A nanobody against acyl carrier protein

The starting design is a 119-residue nanobody aimed at the acyl carrier protein of Pseudomonas fluorescens. All structures and binding effects here, however plausible, are computed predictions, not measurements.

Target sequence: MSGRGLMTRELIQKRVITVLGSHDKIPPEKLTLDSHFANDLGLNSLDVVEVMLAMEDEFGFEISDADAERLMCPSDIVQYIYDKEDIF

Starting nanobody: QVQLVESGGGLVQAGGSLRLSCAASGSISDITFQGWYRQAPGKQRELVATIEGSGSIAYADSVKGRFTISRDNAKNTVYLQMNSLKPEDTAVYYCRHRVRIDGRFHSYWGQGTQVTVSS

Modelled complex:
């Protein structure tokens, strides 16, 4: 049971990687926290939309279009979620 | 309870057009995402066209310029106009409406409509 309103960065990382690892277009051998979605993982713009929808579904809050444009790799998503948890 | 009902699928020759509709059968509010997905036999489901809650629209590269997503908020209906159809567009097409309910996301999915494009 995760603590209310406070998640460790390690837990966020695990959840992000698990969600990404279940995406059929992401080669698991290339998936790291620093893998660029487009340049390293080969995702197109709609694939990235699907990734962001999956993250929203997993964590329960919206990622605005403007914020999503700045999230280029899994570590960017981890930091974004970590920062949002501090607000809640 | 909301149900999504897709219609407009069928068999069409390459180069032809079809218009898919996805109508909600109940009250829907706080829509955060609407989209069309497709799944060809033996392949994974893929996102084809989207309307974000903000109204922003995006398309997969494989359909850009040929497909147009639109919505009629008064009818709670989303459309997909498919022009210049190719055999590669053959798939079951699904619509998705995602809403916010009590601070959480919930997605409604249609049962799918078959689109078959003959060469």
């Amino acid at each position: 049971m995760s603590g209310r309103g406070l998640m460790t960065r390690e837990l966020i990382q695990k959840r992000v990687i698990t969600v990404l690892g279940s995406h059929d277009k992401i080669p698991p051998e290339k998936l790291t926290l620093d893998s660029h979605f487009a340049n390293d993982l080969g995702l197109n713009s709609l694939d990235v939309v699907e990734v962001m929808l999956a993250m929203e579904d997993e964590f329960g809050f919206e990622i605005s279009d403007a914020d999503a444009e700045r999230l280029m790799c899994p570590s960017d998503i981890v930091q974004y979620i970590y920062d949002k948890e501090d607000i809640f | 309870q909301v149900q999504l009902v897709e219609s407009g699928g069928g068999l069409v020759q390459a180069g032809g057009s079809l218009r898919l509709s996805c109508a909600a059968s109940g009250s829907i509010s706080d829509i955060t995402f609407q989209g069309w997905y497709r799944q060809a036999p033996g392949k994974q489901r893929e996102l084809v066209a989207t309307i974000e809650g903000s109204g922003s629209i995006a398309y997969a590269d494989s359909v850009k310029g040929r497909f147009t997503i639109s919505r009629d908020n008064a009818k709670n209906t989303v459309y997909l106009q498919m022009n210049s159809l190719k055999p590669e567009d053959t798939a079951v097409y699904y619509c998705r409406h995602r809403v916010r309910i009590d601070g959480r996301f919930h997605s409604y999915w249609g049962q799918g409509t078959q689109v078959t494009v003959s060469s």

Numbering runs sequentially along each chain, with no antibody scheme. The nanobody sits on an acidic surface with exposed hydrophobic side chains. In CDR3, R96 forms a salt bridge with target D57, R98 with E56 and D57, and R100 with E62, while F105 covers E56, G60, F61 and E62. In CDR2, S54 and S56 hydrogen-bond to target D65, and E52 holds a like charge nearby. In CDR1, T32 meets target E62 and F33 meets L53. Framework residues Y37, Q44 and L47 reach target E50, D24 and L46, respectively.

Mutations are always in the nanobody. Each candidate is made from and compared with the baseline, the best design so far.

The first candidate is F33I/A58F. F33 rests on target L53, and A58 in CDR2 grazes L46. It scores below the baseline, and no reliable binding arrangement emerges. Losing one ring or accommodating the other could be responsible.

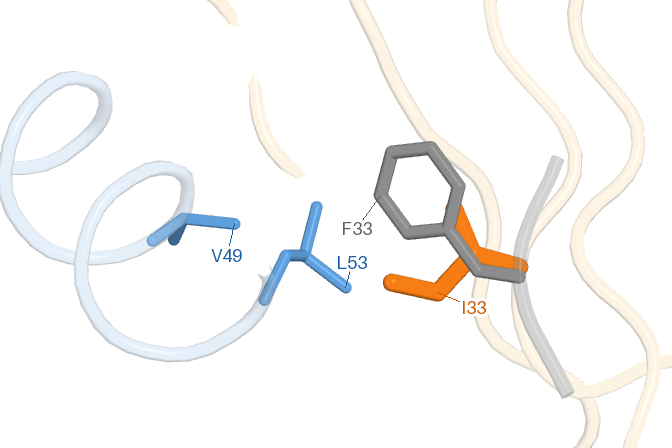
F33I on the earlier pose near target V49 and L53, with old side chains gray, new ones orange and target residues blue. In every panel, a dashed line is a polar contact in that particular model; some don't hold up in repeat predictions, and the text doesn't count them.

G53K/S56T/A58L alters CDR2, where G53 has no lasting contact, S56 hydrogen-bonds to target D65 and A58 grazes L46. The modelled interaction gets stronger, and this becomes the baseline. K53 forms a salt bridge with target E62 and L58 settles against L46, while T56 gives up the hydrogen bond. F33 also reaches target V49, and R96 switches from D57 to E50. Charge pairing and added hydrophobic contact may both contribute.

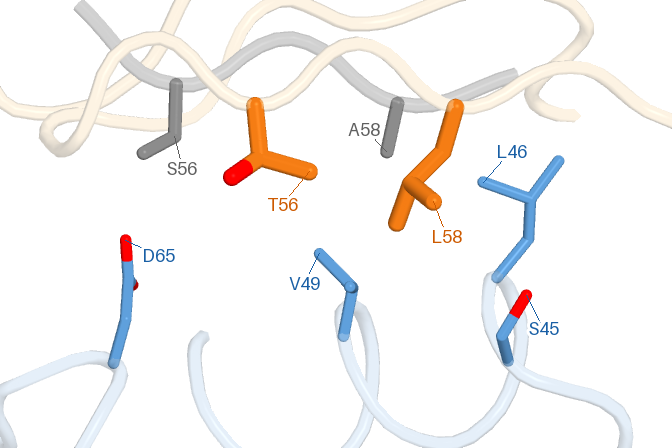
A58L and S56T with target S45, L46, V49 and D65.

K53G/F105L replaces the lysine paired with target E62 and the ring covering E56 and G60 through E62. Predicted affinity is lower. G53 offers no contact, L105 keeps only E56 and E62, and both Y37 and R96 lose target E50. The missing salt bridges and reduced coverage of the loop are plausible causes.

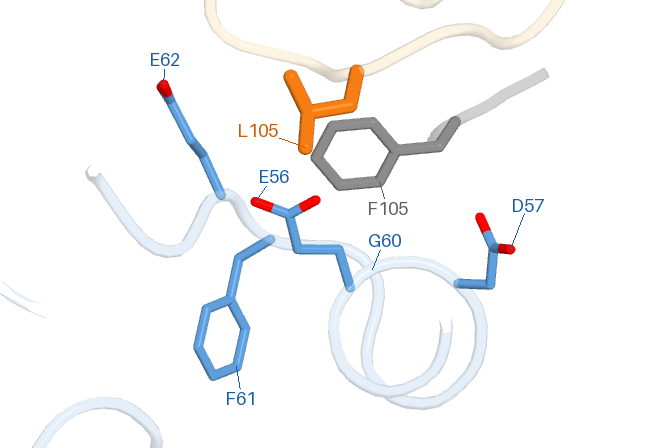
F105L with target E56, D57, G60, F61 and E62.

L58Q/R98L/F105G changes the leucine against target L46, the ring over the loop, and R98, which now lies against target L53 and hydrogen-bonds to its backbone as well as pairing with E56 and D57. The candidate is predicted to bind far worse and finds no dependable placement. Removing a charge and a ring while making a hydrophobic contact polar probably strips away too much.

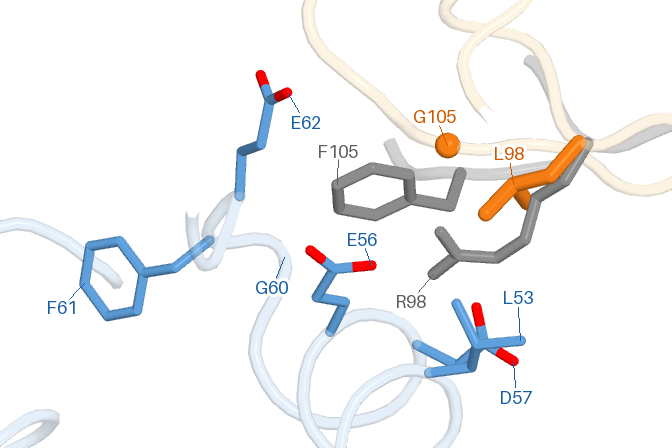
F105G and R98L on the earlier pose, with target L53, E56, D57 and G60 through E62.

In T32K/E52Y/Y59L, the original T32 skims target E62, E52 presses against the like-charged D65, and Y59 brushes L46. It comes out behind in the prediction. K32 gains a salt bridge to target E56 and a hydrogen bond to the I63 backbone, Y52 meets V49 and D65, and L59 remains peripheral. However, R100 loses its hydrogen bond to the target G60 backbone, and F105 leaves G60 and F61. Loosening CDR3 may cost more than the new contacts supply.

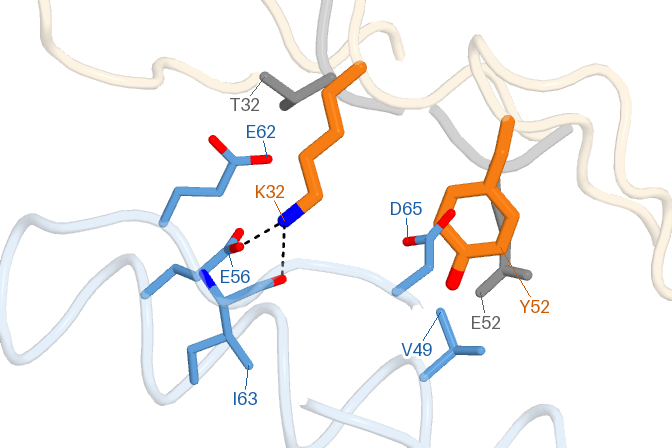
E52Y and T32K with target V49, E56, E62, I63 and D65.

Next is T50D/S54G/R98E. T50 lies at the edge of target L46, S54 hydrogen-bonds to D65, and R98 pairs with E56 and D57. The modelled interaction gets much weaker, with no trustworthy structure for the complex. Repulsion is a likely reason, since new carboxylates face an already acidic surface.

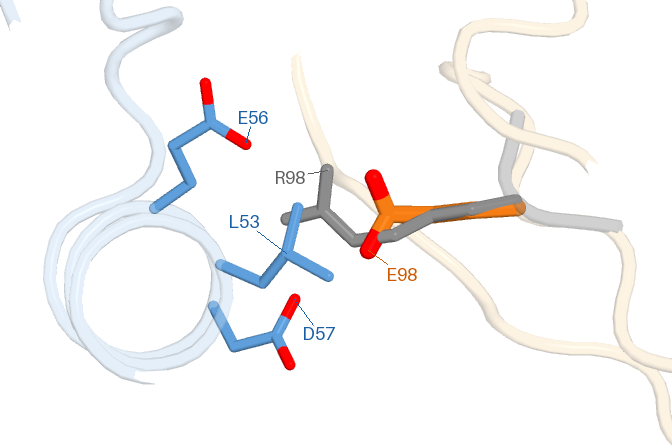
R98E on the earlier pose, with target L53, E56 and D57.

E52L/S54Y/R100H replaces the glutamate and serine against target D65 and the arginine bonded to the G60 backbone. It is predicted to bind better, and all three mutations carry forward. L52 touches target V49 and D65, Y54 lies against D65, and H100 keeps the backbone bond while meeting F61 and E62. Relief of repulsion and closer packing could both help, though no single mutation can take the credit.

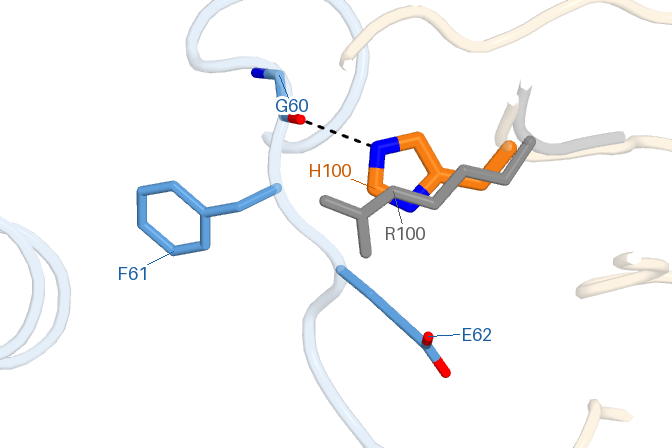
R100H with target G60, F61 and E62.

For G55R/T56S/R98Y, the starting points are a glycine with no regular partner, a threonine just reaching target D65, and the arginine at L53, E56 and D57. The result scores far below the baseline, and its placement is uncertain. Tyrosine cannot supply arginine's salt bridges, and an added positive charge at position 55 apparently does not compensate.

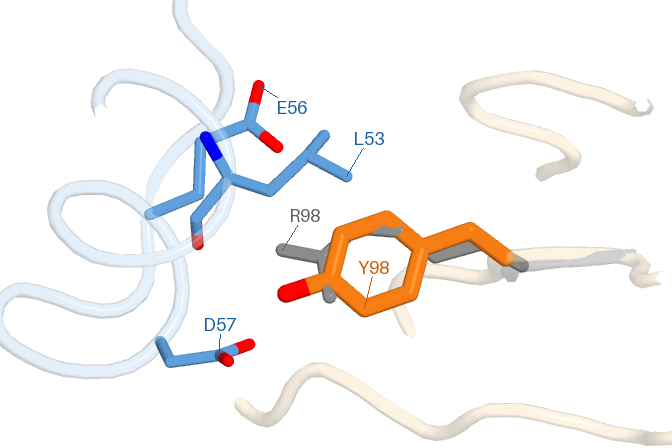
R98Y on the earlier pose, with target L53, E56 and D57.

F33W/R98H enlarges the ring against target V49 and L53 and again replaces the arginine paired with E56 and D57. Predicted affinity is much lower. W33 keeps the same partners, but H98 retains only packing against target L53. R96 also loses target E50, and H100 loses G60 and F61. Histidine, shorter and mostly uncharged, seems a poor substitute here, although the larger ring may disturb the fit too.

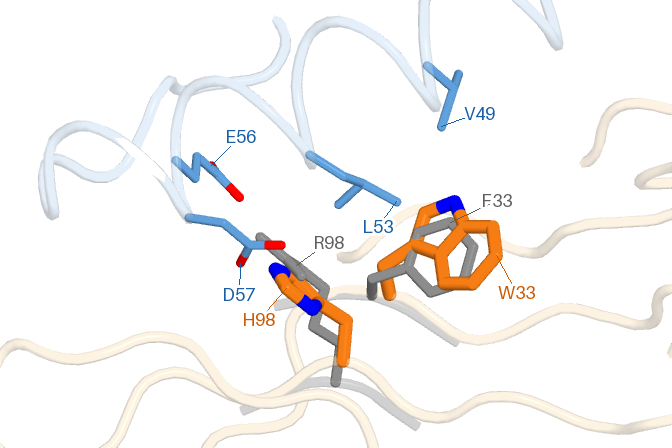
R98H and F33W with target V49, L53, E56 and D57.

K53S/Y54G/H100R changes the lysine paired with target E62, the tyrosine against D65, and the histidine along G60 through E62. The prediction is essentially level, and the baseline stays. S53 hydrogen-bonds to target E62, the G54 backbone bonds to D65, and R100 keeps only the bond to G60. New hydrogen bonds may offset the lost salt bridge and packing.

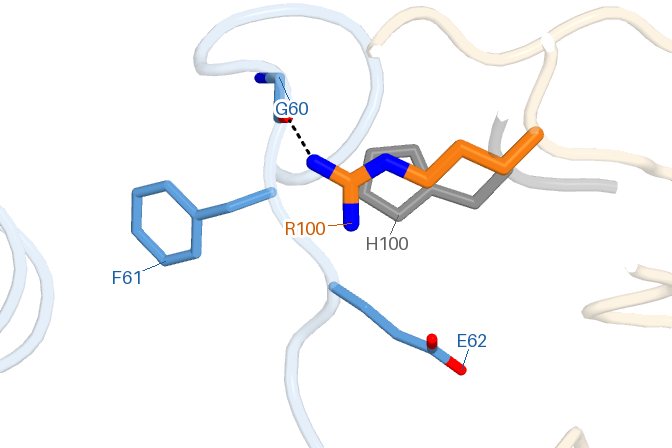
H100R with target G60, F61 and E62.

T32I/G103H involves residues that only skim the target, T32 at E62 and G103 of CDR3 at G60. It comes out far behind in the prediction. Both replacements remain peripheral, yet F33 loses target V49, K53 its packing against E62, and R96 its salt bridge to E50. Extra bulk might shift the loops, but the local contacts do not explain so large a drop.

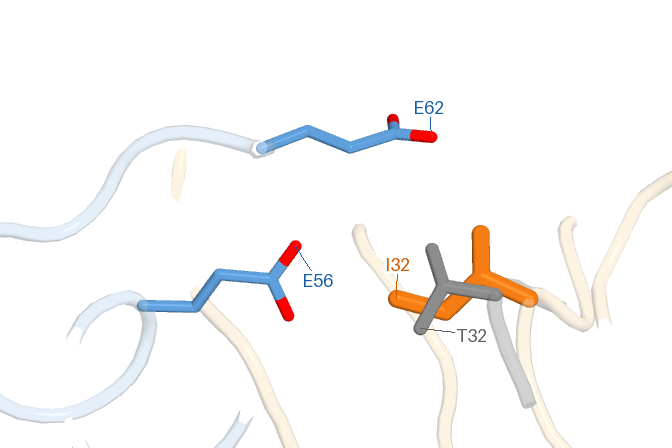
T32I with target E56 and E62.

Y54S/R96M restores serine where tyrosine leans on target D65 and replaces the arginine paired with E50. It scores above the baseline and takes its place. S54 hydrogen-bonds to target D65 through side chain and backbone, the K53 backbone joins in, T32 meets E62, and L58 rests against S45. M96 has no persistent partner, and Y37 lets go of target E50. The bonds around D65 may outweigh those losses, though neither mutation is tested alone.

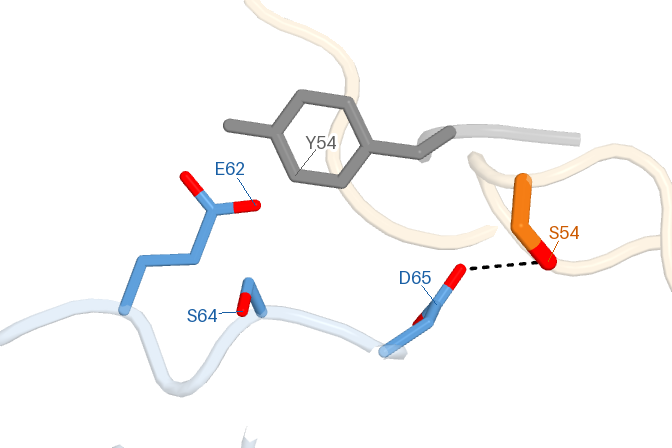
Y54S with target E62, S64 and D65.

F33V/K53H/L58I alters the ring against target V49 and L53, the lysine bonded to E62 and D65, and the leucine against S45. The modelled interaction gets far weaker. V33 reaches only target L53, I58 meets L46, and T32 loses E62. H53 hydrogen-bonds to target E56 and keeps the backbone bond to D65, but forms no salt bridge. Less hydrophobic coverage and a lost charge probably share the blame.

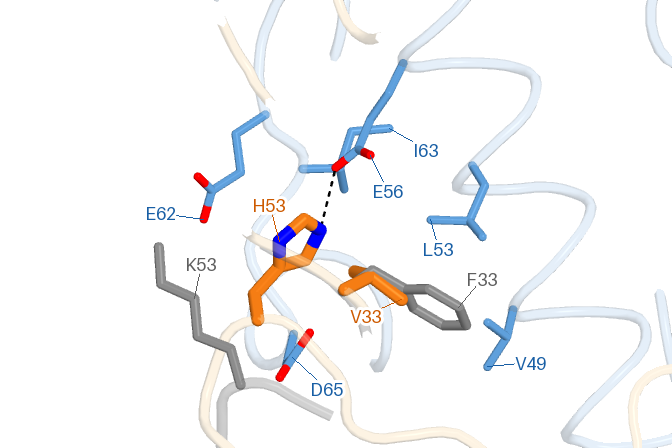
K53H and F33V with target V49, L53, E56, E62, I63 and D65.

In T50I/L52K/R98D, the outgoing threonine brushes target L46, the leucine touches V49 and D65, and the arginine pairs with E56 and D57. Predicted affinity is far lower, and the complex has no convincing arrangement. Aspartate would be repelled by its acidic neighbors, and lysine may suit target V49 poorly even with D65 nearby.

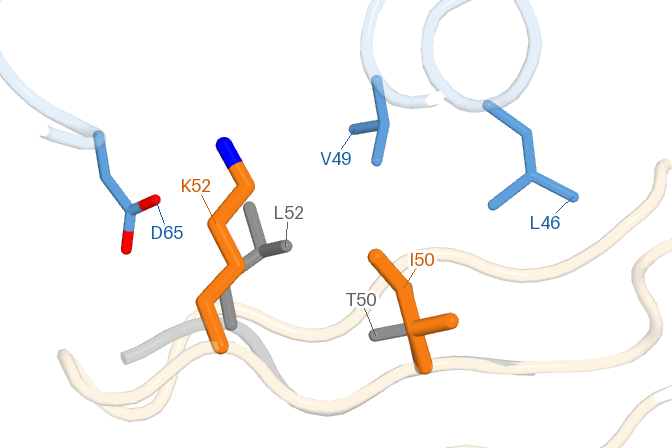
L52K and T50I on the earlier pose, with target L46, V49 and D65.

F33Y/L52I/R98G makes conservative changes to the residues flanking target V49 and removes the side chain spanning L53, E56 and D57. It is predicted to bind much worse, without a reliable position on the target. Losing the arginine is the likeliest cause, so this says little about the subtler mutations.

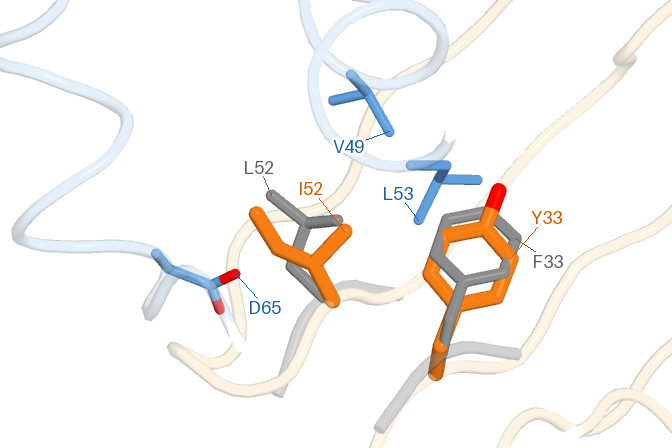
F33Y and L52I on the earlier pose, with target V49, L53 and D65.

L52E/R98E/F105L replaces the leucine at target V49 and D65, the arginine at E56 and D57, and the ring over G60 through E62. It falls far behind in the prediction, and no secure placement results. Both glutamates would face target carboxylates, and the smaller residue at 105 probably covers less of the loop.

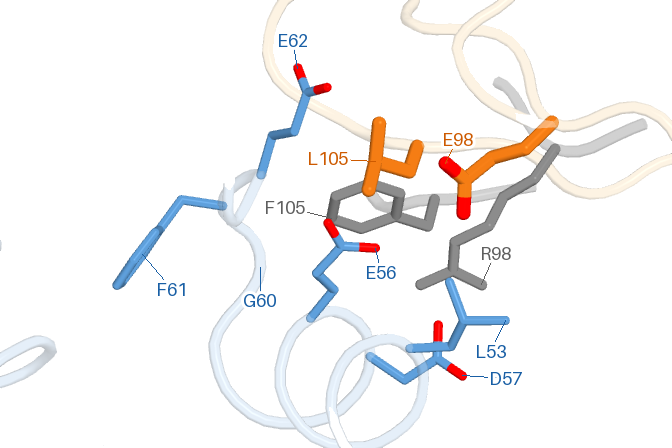
F105L and R98E on the earlier pose, with target L53, E56, D57 and G60 through E62.

D30G/K53S/I101R changes D30 in CDR1 and I101 in CDR3, neither in regular contact, and the lysine bonded to target E62 and D65. It scores below the baseline. G30 and R101 find no partners, and S53 only grazes E62 and D65. The lost bonds probably matter here, whereas the earlier K53S candidate held level with replacement hydrogen bonds.

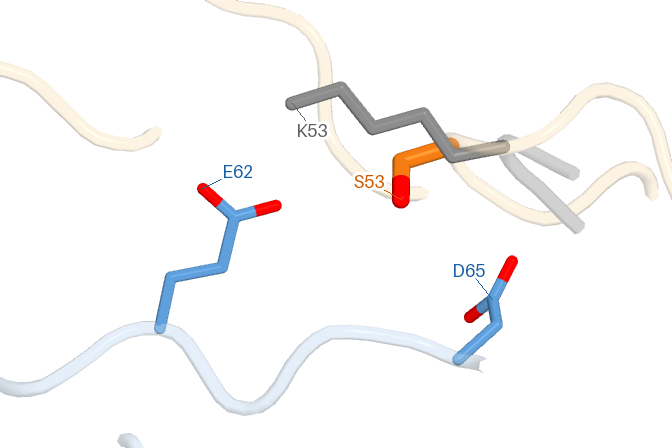
K53S with target E62 and D65.

The best design is therefore the one produced by Y54S/R96M. Relative to the start it carries E52L/G53K/S56T/A58L/R96M/R100H, and it is predicted to bind far better, with a confidently modelled interface.

Final nanobody: QVQLVESGGGLVQAGGSLRLSCAASGSISDITFQGWYRQAPGKQRELVATILKSGTILYADSVKGRFTISRDNAKNTVYLQMNSLKPEDTAVYYCMHRVHIDGRFHSYWGQGTQVTVSS

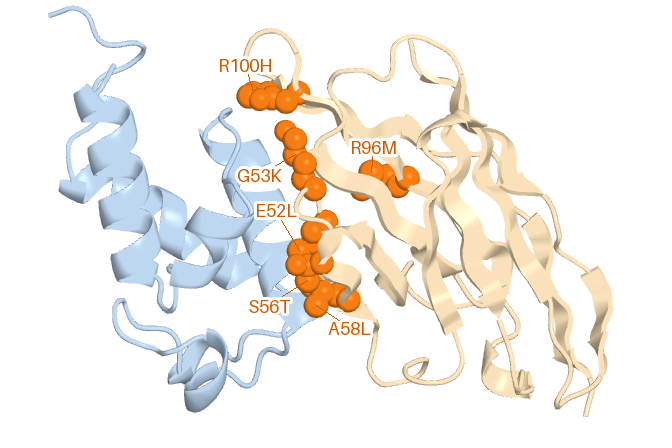
The final complex, with target pale blue, nanobody pale orange and side chains that differ from the start as orange spheres.

The predictions favor positive charge placed directly against this target's acidic residues. The clearest case is nanobody R98, which reaches across target L53 to E56 and D57: every candidate replacing it is predicted to bind far worse, though always with other mutations present. Lysine at 53 suits target E62, while the arginine at 96 can be given up.

Around these charges, the predictions favor phenylalanine at 33 over target V49 and L53, leucine at 52 beside V49, and leucine at 58 near S45 and L46. Phenylalanine at 105 covers the target's G60 to E62 loop, where histidine or arginine at 100 can bond to the backbone. A small serine at 54 lets side chain and backbone both engage target D65. The changes to avoid, on these predictions, are acidic residues facing the target's carboxylates, smaller side chains at 33 and 105, and added bulk at the edge of the interface that may unsettle existing contacts.